The starting design is a nanobody (VHH) modelled against an EthD domain-containing protein from the Terrabacteria group. It lies across a helix, the loop after it and the adjoining strand.

Target sequence: MYKLTVLYPVPADPAAFDAHYSSVHVPLVHELPGLLRLEVAHVVATPDGSTPPYHLMAELYFADIESLQASMGGPQGQAAAADMSNFSSGATMLVCAVTP

Starting nanobody: QVQLVETGGGLVQPGGSLRLSCTASGFTQLSFRMYWVRQAPGKGLEWLSEIREDDGSTSYADSVKGRFTISRDNAKNTLYLQMNSLQPDDTAVYFCAKQVDVHNGGFNSKIYWGQGTQVTVSS

Modelled complex:
């Protein structure tokens, strides 16, 4: 099992980010072929009380690396990637192998 | 309680065909899609195909495109996988899976798995 971890930096307007993310971006993510699970979490704090560098984290689960790569490279993945500039200044994306 | 039950596995000769069925019961949550995924002996999971619950659109892995067909009978709450031109490399446990909306808002989803059905392609 593999996952794409997406970390969004703190935006200038968090309410506008959340509105676009929930109403436009999440539906695009659910169009991704091979997507098994979506987890979305808002970042609320760091353990030491410092200001978090991220606003929101998404975790997208896939059965294998091939379906992850095909999904991200296909038309649905391109549409989701193109939409990211509408609400975020740039995300950190990490492809992870899920340890059993 | 929720349940997915796969049937239709078995022993088949190379070039043969099988039809797998997956009957879903007890689900009250909205569903995004259903899948077929397989695991060959000593291998990881391989996503094969999915059908979306909203519009019935289908997608396939390149390894099975043109040989396998996913379909759904909504009246029977049953998912199918028609497998044609089977080869020894198709030998695996085949799992049905269902992705549901956990919070009815579309943000988070959960996947449920069946227990799998064995398909063996051997001469």
């Amino acid at each position: 099992m593999y996952k794409l971890t997406v970390l969004y930096p703190v935006p200038a307007d968090p309410a506008a980010f959340d509105a676009h993310y929930s109403s436009v971006h999440v539906p695009l993510v659910h169009e991704l072929p091979g997507l098994l699970r979506l987890e979305v979490a808002h970042v609320v704090a760091t353990p030491d009380g410092s200001t978090p560098p991220y606003h929101l984290m998404a975790e997208l689960y896939f059965a294998d690396i091939e379906s992850l790569q095909a999904s991200m490279g296909g038309p649905q993945g391109q549409a989701a990637a193109a939409d990211m500039s509408n609400f975020s200044s740039g995300a950190t994306m990490l492809v992870c192998a899920v340890t059993p | 309680q929720v349940q997915l039950v796969e049937t239709g596995g078995g022993l088949v000769q190379p070039g043969g065909s099988l039809r797998l069925s997956c009957t879903a019961s007890g689900f009250t949550q909205l569903s995004f899609r259903m899948y077929w995924v397989r695991q060959a002996p000593g291998k990881g999971l391989e996503w094969l195909s999915e059908i979306r619950e909203d519009d019935g659109s289908t997608s396939y892995a390149d390894s099975v495109k043109g040989r396998f067909t996913i379909s759904r009978d909504n009246a029977k709450n049953t998912l199918y996988l028609q497998m044609n031109s089977l080869q020894p490399d198709d030998t695996a446990v085949y799992f049905c899976a269902k992705q549901v909306d956990v919070h009815n808002g579309g943000f988070n989803s959960k996947i449920y798995w069946g227990q799998g059905t064995q398909v063996t392609v051997s001469s």

All structures and binding effects here are model predictions, and none has been measured. Numbering is sequential along each chain rather than by an antibody scheme.

On the target's helix, binder Phe32 rests against His30, the Gly106 backbone hydrogen-bonds to that histidine, and Arg52 forms a salt bridge with Glu31. Binder Arg33, Tyr35, Glu50 and Gln99 hydrogen-bond to the target backbone from His30 to Leu36. In CDR3, Phe107 covers a patch between helix and strand, while Asn108 and Ser109 bond to the strand's backbone. Binder Ile111 and Trp113 lean on target Leu36, and framework Leu45 and Trp47 meet the target around Ala63, Asp64 and Ser67. Each trial edits the best design so far, called the reference, and all edits are in the binder.

Trial 1 combines Phe107→Tyr with Ser109→Tyr, and the predicted effect is positive. The ring at 107 keeps the same target neighbours: Tyr21, Ser22, Val26 and Val40. Position 109 gives up its hydrogen bonds to the target Leu38 backbone and instead packs against and bonds to His30, while binder Gln99 gains a bond to the Leu35 backbone. Both edits enter the reference.

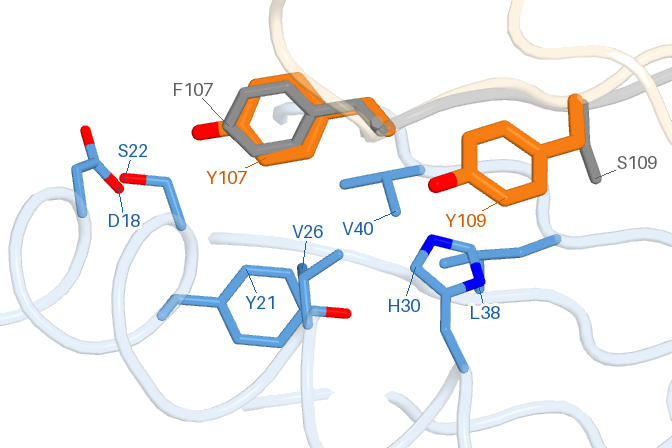
Phe107→Tyr and Ser109→Tyr near target Tyr21, Val26, His30 and Leu38, with old side chains gray, new ones orange and target residues blue. Here and below, any dashes link polar atoms that lie close in one sampled model; a bond that most other predictions lack is treated as absent in the text.

Trial 2 makes Tyr109→Ser alone, and predicted affinity is much lower. Serine recovers the bonds to target Leu38 but loses the His30 contacts. This isolates Tyr109 as valuable in the current background, perhaps because it offers the histidine both a ring and a hydroxyl. The tyrosine stays.

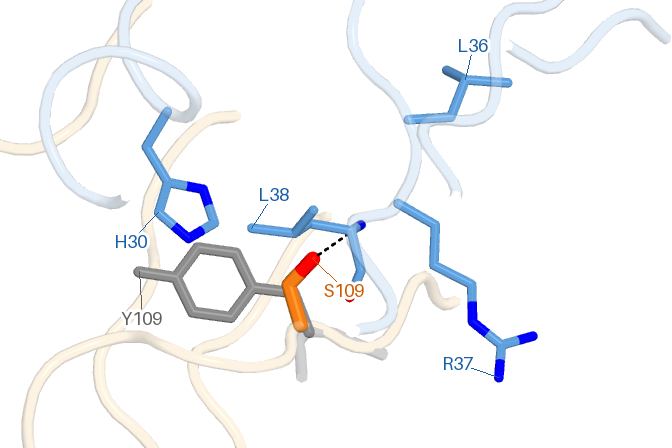
Tyr109→Ser beside target His30, Leu36, Arg37 and Leu38.

Trial 3, Gly106→Trp with Tyr107→Val, gives a far poorer predicted binder. In the reference, the glycine backbone bonds to target His30 and the tyrosine covers the patch around Val26. The model cannot place the variant reliably, so its contacts are unknown. Tryptophan may crowd the loop, or valine may be too short for the patch. Neither is kept.

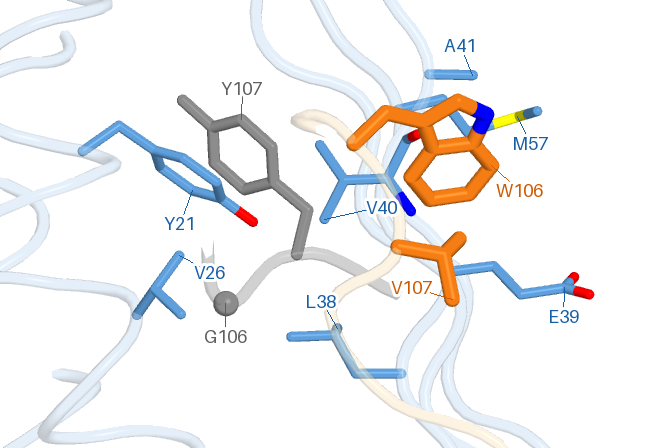
Gly106→Trp and Tyr107→Val laid onto the reference pose, near target Tyr21, Val26 and Val40.

In trial 4, Asn108→Thr is predicted to be strongly damaging and is dropped. Asparagine hydrogen-bonds to the backbone of target Val40, whereas the variant has no dependable pose. A shorter, β-branched side chain plausibly cannot reproduce the amide's reach and geometry.

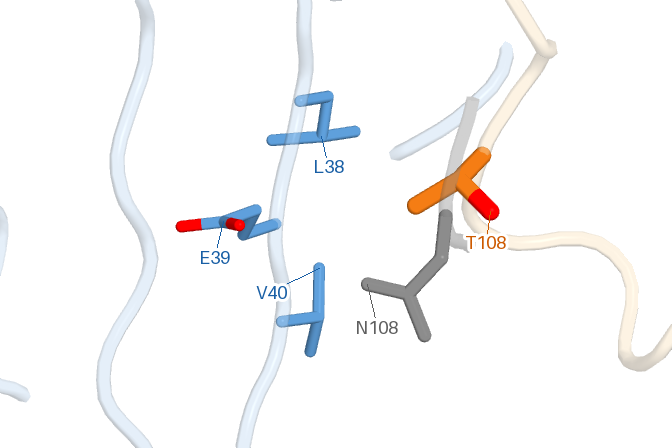
Asn108→Thr alongside target Leu38, Glu39 and Val40.

Trial 5 brings together Arg52→Trp, Gln99→Arg and Tyr107→Phe, and the result is more likely to bind, by the model. Position 52 trades its salt bridge with target Glu31 and its bond to the His30 backbone for a hydrogen bond to Glu31 and packing against Pro33. Proline rings are generally good partners for aromatic faces. Position 99 switches from the backbone of target Leu35 and Leu36 to a hydrogen bond with His30. Phe107 leaves its patch for target Pro27, its backbone bonding to His30, and binder Asn108 loses its bond to Val40. No single edit can be credited, and all three carry forward.

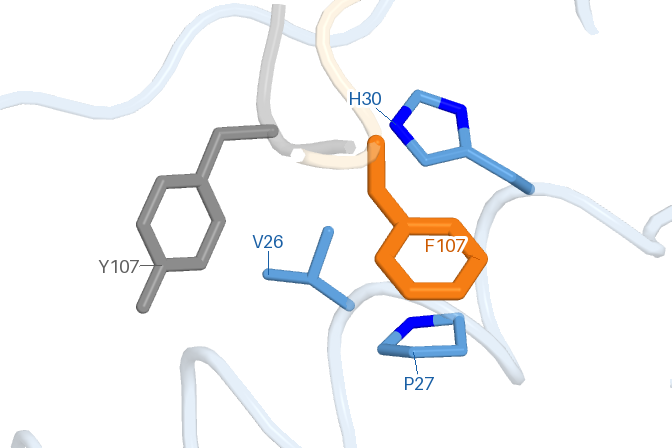
Tyr107→Phe near target Val26, Pro27 and His30, with the old binder laid onto the new pose.

Trial 6 applies Tyr109→Ser to this reference, and predicted affinity is higher. The tyrosine here only packs against target His30, without its earlier hydrogen bond. Serine engages the Leu38 backbone through both its own backbone and its hydroxyl. Binder Phe107 gives up Pro27 and His30 to return to target Ser22 and Val40, and Gly106 regains its bond to His30.

The same edit thus has opposite predicted effects in trials 2 and 6. One reading is that once Arg99 bonds to the histidine, position 109 is more useful holding the strand. Ser109 joins the reference, which also has the bond from Asn108 to target Val40.

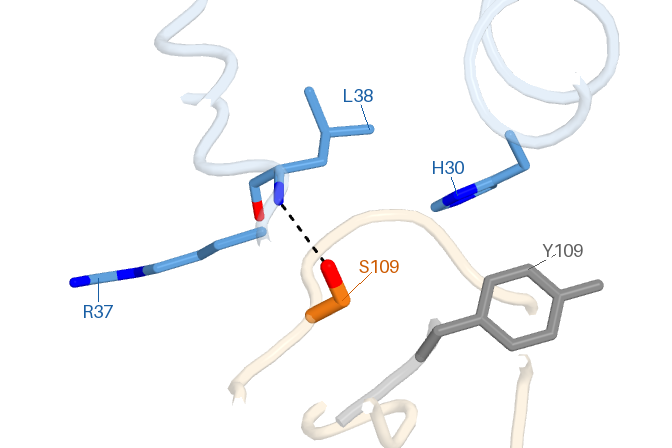
Tyr109→Ser with target His30, Arg37 and Leu38.

Trial 7, Phe32→Arg, is predicted to be tolerated, with no clear gain. Arginine lies against target His30 as the ring does. Around target Glu31, binder Arg33 gains a salt bridge and Trp52 gains packing, but binder Asp54 brings a like charge close. The bonds from Arg33 to target Leu32 and from Gly106 to His30 disappear. These changes may roughly cancel, and the reference keeps Phe32.

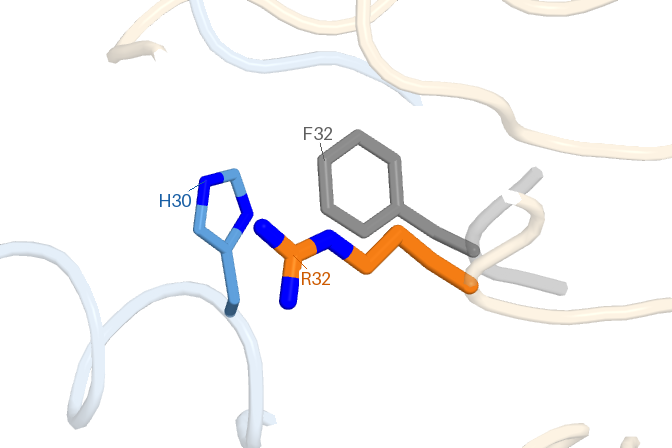
Phe32→Arg next to target His30.

Trial 8 makes Arg33→Thr, and the predicted effect is strongly negative. Arginine hydrogen-bonds to the backbone of target His30 and Leu32, while threonine makes no lasting contact. Carbonyls exposed at the end of a helix suit a long hydrogen-bond donor, and threonine probably cannot reach them. Arg33 remains.

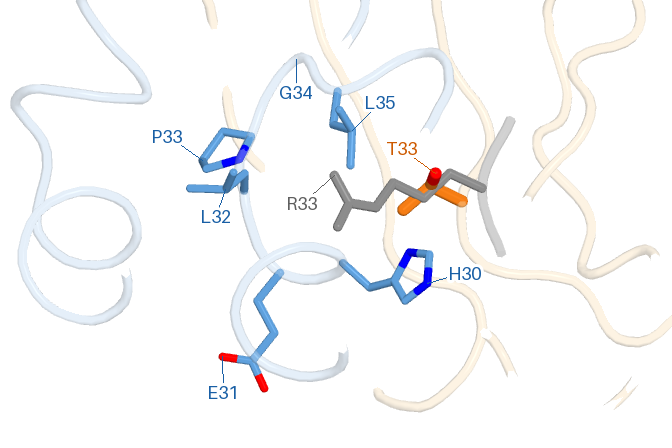
Arg33→Thr beside the target stretch from His30 to Leu35.

With Arg99→Gln and Asn108→Gly, trial 9 is much less likely to bind, by the model. Reference Arg99 bonds to target His30 and the Leu35 backbone and lies along Leu36, while Asn108 holds the Val40 backbone. The variant's placement is too uncertain to show what survives. Shortening either side chain could be responsible, and the pair is rejected.

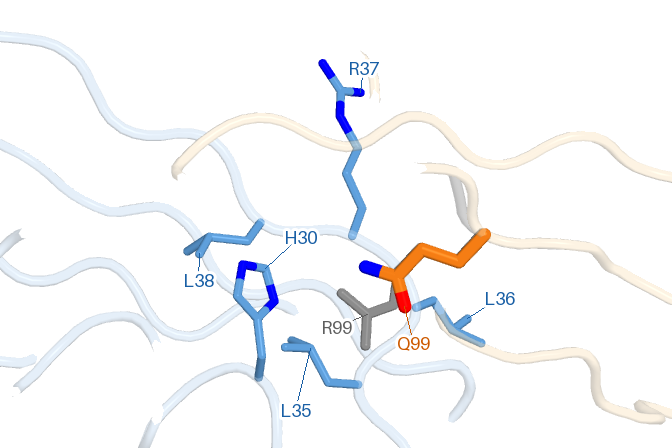
Arg99→Gln superimposed on the reference pose, near target His30, Leu35 and Leu36.

Trial 10 pairs Phe32→Leu with Asn108→Ser and yields a poorer predicted binder. Leucine only grazes target His30. Serine brushes Leu38, Glu39 and Val40 without making asparagine's hydrogen bond. Both contacts thin out together, so the cost cannot be assigned to one, and neither edit is retained.

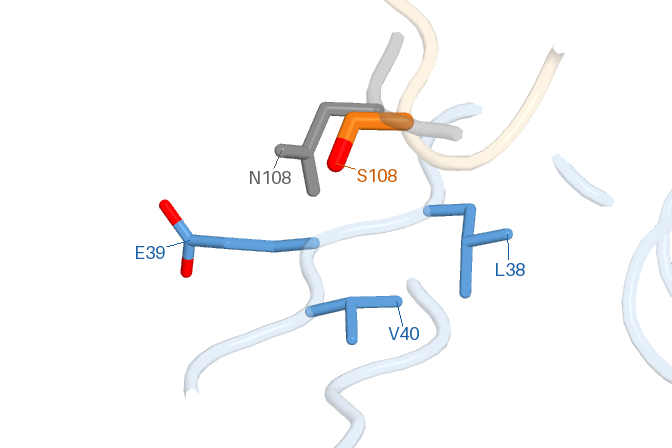
Asn108→Ser facing target Leu38, Glu39 and Val40.

In trial 11, Asn108→Phe lowers predicted affinity sharply. No trustworthy pose emerges, but a phenyl ring cannot supply the side-chain hydrogen bond to target Val40, and its bulk may fit poorly against the strand. Together with the threonine result, this suggests a need for the amide itself. Asn108 stays.

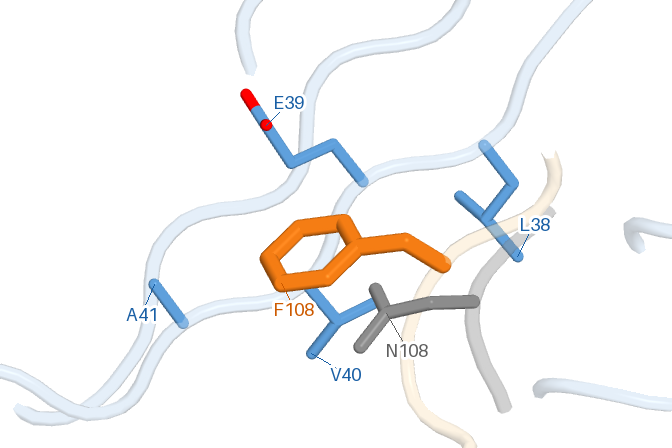
Asn108→Phe laid onto the reference pose, beside target Leu38 through Ala41.

Trial 12 introduces Phe32→Asp, Arg99→Val and Ile111→Tyr, a set predicted to be highly damaging. In the reference these positions touch target His30, Leu36 or both, but the variant cannot be positioned with confidence. Valine lacks arginine's donors, aspartate offers little packing surface, and tyrosine may crowd Leu36. Any of these could contribute, and the set is discarded.

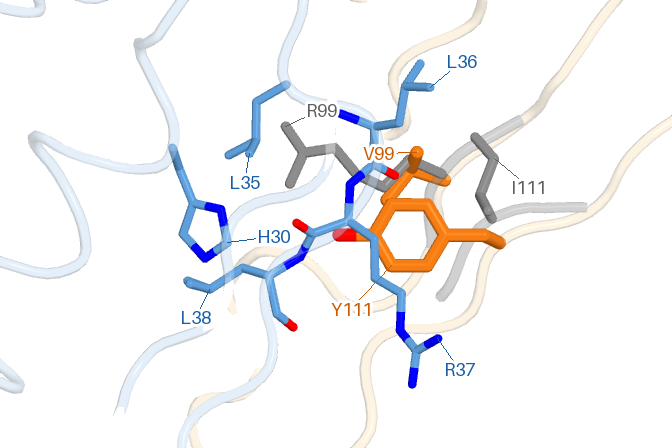
Ile111→Tyr and Arg99→Val overlaid on the reference pose, near target His30, Leu35 and Leu36.

Trial 13, Arg33→Lys, leaves predicted affinity about the same. Lysine keeps the bond to the target Leu32 backbone but not the one to His30, and binder Trp52 adds packing against His30 and Glu31. Compared with threonine, this suggests that a long, flexible, positively charged donor is what counts. With no advantage shown, the reference keeps arginine.

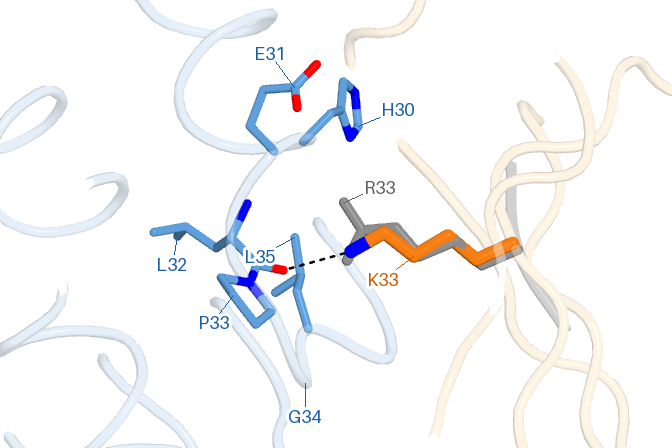
Arg33→Lys near target His30, Glu31 and Leu32.

Trial 14 makes Ser109→Arg, giving a much poorer predicted binder. Arginine packs against and bonds to target His30, but the bonds to Leu38 are gone, as is the bond from binder Asn108 to Val40. Another contact with the histidine apparently does not repay releasing the strand in this background, so serine stays.

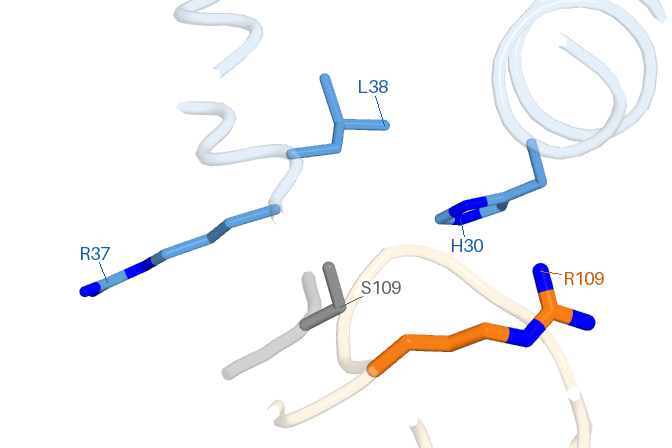
Ser109→Arg among target His30, Arg37 and Leu38.

Trial 15 combines Phe32→Gln, Arg99→Trp and Ile111→Phe, and the predicted effect is large and negative. The original residues cover target His30 and Leu36, and the model gives no reliable arrangement for their replacements. Two new rings near Leu36 might be too bulky, or arginine's hydrogen bonds might be missed. The reference is unchanged.

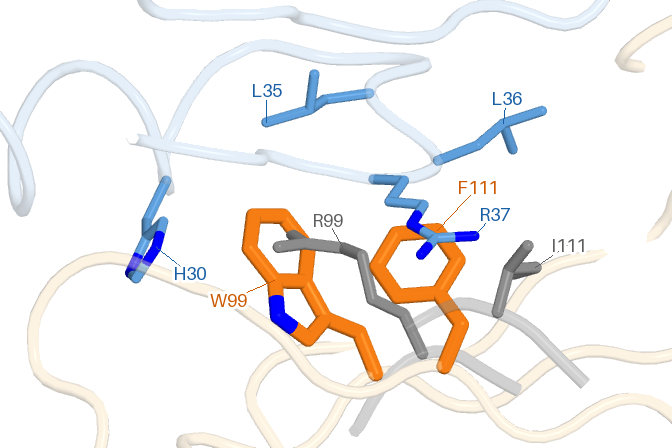
Arg99→Trp and Ile111→Phe with target His30, Leu35, Leu36 and Arg37.

In trial 16, Phe107→Tyr is predicted to be neutral. Either ring sits against target Ser22, Val26 and Val40, and the hydroxyl adds no hydrogen bond to the target. The shared aromatic surface seems to do the work, and Phe107 is retained.

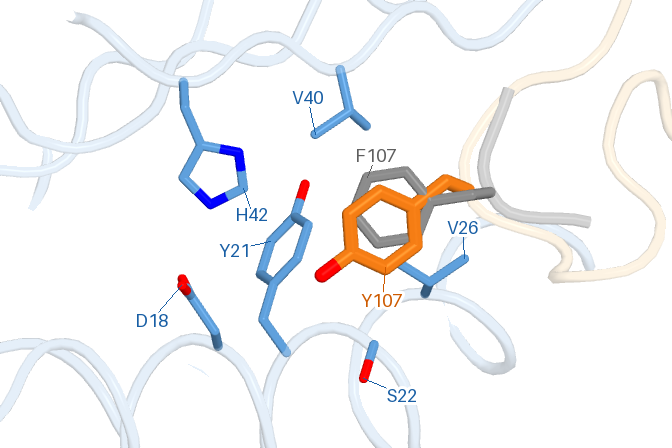
Phe107→Tyr near target Tyr21, Ser22, Val26 and Val40.

Trial 17, Arg33→Tyr, makes the design far less likely to bind, by the model. Tyrosine packs against target Glu31 and bonds to its backbone, replacing the bonds to His30 and Leu32. Binder Ser109 also loses both bonds to target Leu38, which suggests that the rigid ring disturbs how the nanobody sits beyond the edited site. The edit is not kept.

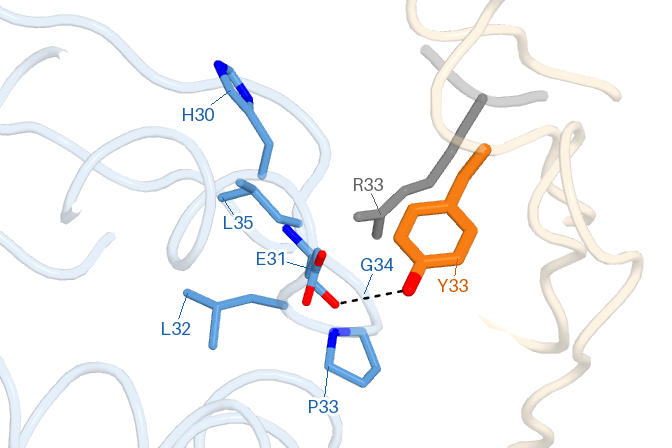
Arg33→Tyr along target His30 through Leu35.

With Ser109→Val in trial 18, predicted affinity is much lower. Valine touches target His30 and makes neither bond to Leu38. Binder Asn108 also loses its bond to Val40, and Arg99 its packing against Leu36. A branched side chain with no hydroxyl appears to unsettle this whole part of CDR3, and Ser109 remains.

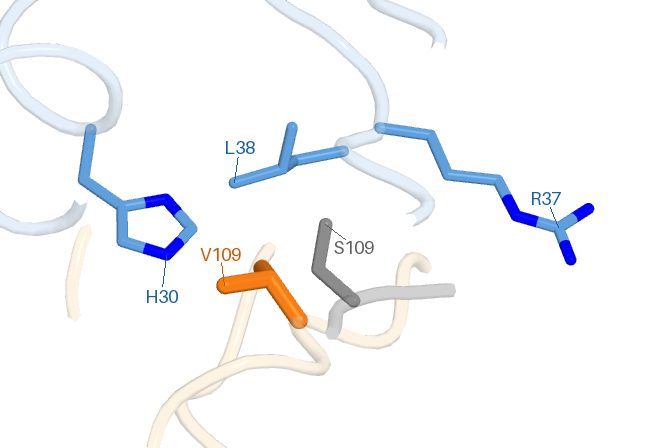
Ser109→Val beside target His30, Arg37 and Leu38.

Trial 19 makes Phe32→Leu, Glu53→Tyr and Ser109→Gly, which together are predicted to be severely damaging. In the reference, Phe32 meets target His30, Ser109 bonds to Leu38, and Glu53 has no stable target contact. The variant's pose is unresolved, so contacts cannot explain the result. Glycine removes the hydroxyl and may loosen the loop, but the other edits could matter too. None is adopted.

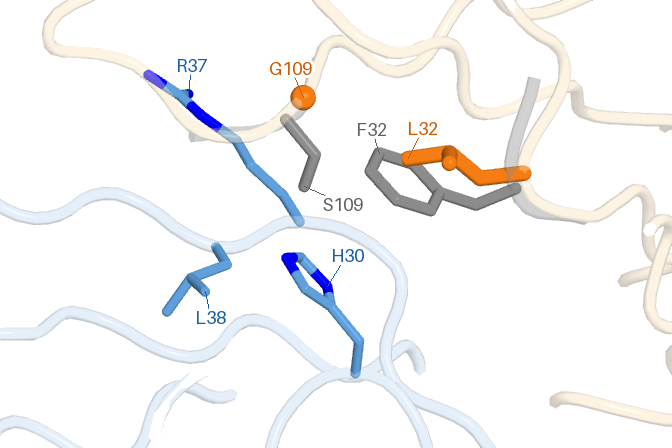
Ser109→Gly and Phe32→Leu laid onto the reference pose, near target His30, Arg37 and Leu38.

The best design overall is the reference from trial 6: QVQLVETGGGLVQPGGSLRLSCTASGFTQLSFRMYWVRQAPGKGLEWLSEIWEDDGSTSYADSVKGRFTISRDNAKNTLYLQMNSLQPDDTAVYFCAKRVDVHNGGFNSKIYWGQGTQVTVSS

It is a far better predicted binder than the start, and its interface is modelled with confidence. Because positions 107 and 109 end as they begin, it differs only by Arg52→Trp and Gln99→Arg. The gain belongs to that pair, since no variant tests either edit on its own.

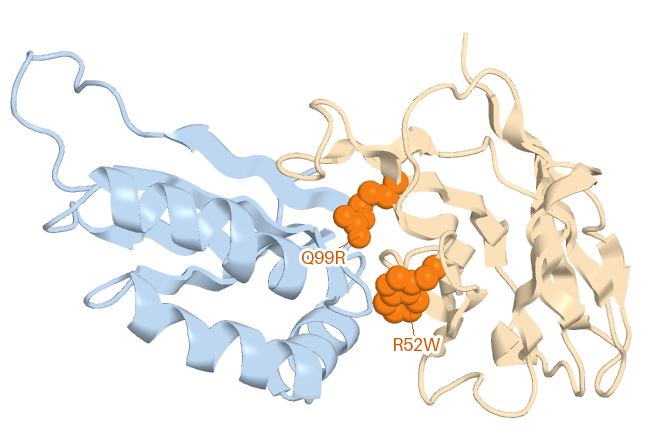
The whole final complex, with the target pale blue, the binder pale orange and the changed side chains, Trp52 and Arg99, as orange spheres.

For this target, the predictions favor a binder that hydrogen-bonds to exposed backbone and packs around those bonds. At the helix end, by target His30 and Leu32, they favor a long cationic donor at binder position 33, either arginine or lysine. Along the strand, they favor Asn108 against target Val40 and Ser109 against Leu38. Between these sites they favor the combination of Trp52 on target Pro33 and Arg99 spanning His30, Leu35 and Leu36. Position 107 takes phenylalanine or tyrosine over target Val26 and Val40, and position 32 takes phenylalanine or arginine against His30. Binder Tyr35, Leu45, Trp47, Glu50, Ile111 and Trp113 complete the interface, though their individual importance is untested.

The predictions argue against threonine or tyrosine at 33, against replacing Asn108, and against the combinations that remove Arg99 or put bulk at 106 while shrinking 107. With Trp52 and Arg99 present, they also disfavor trading the strand bonds of Ser109 for more contact with target His30. That preference depends on the background, so position 109 is worth retesting whenever its neighbours change.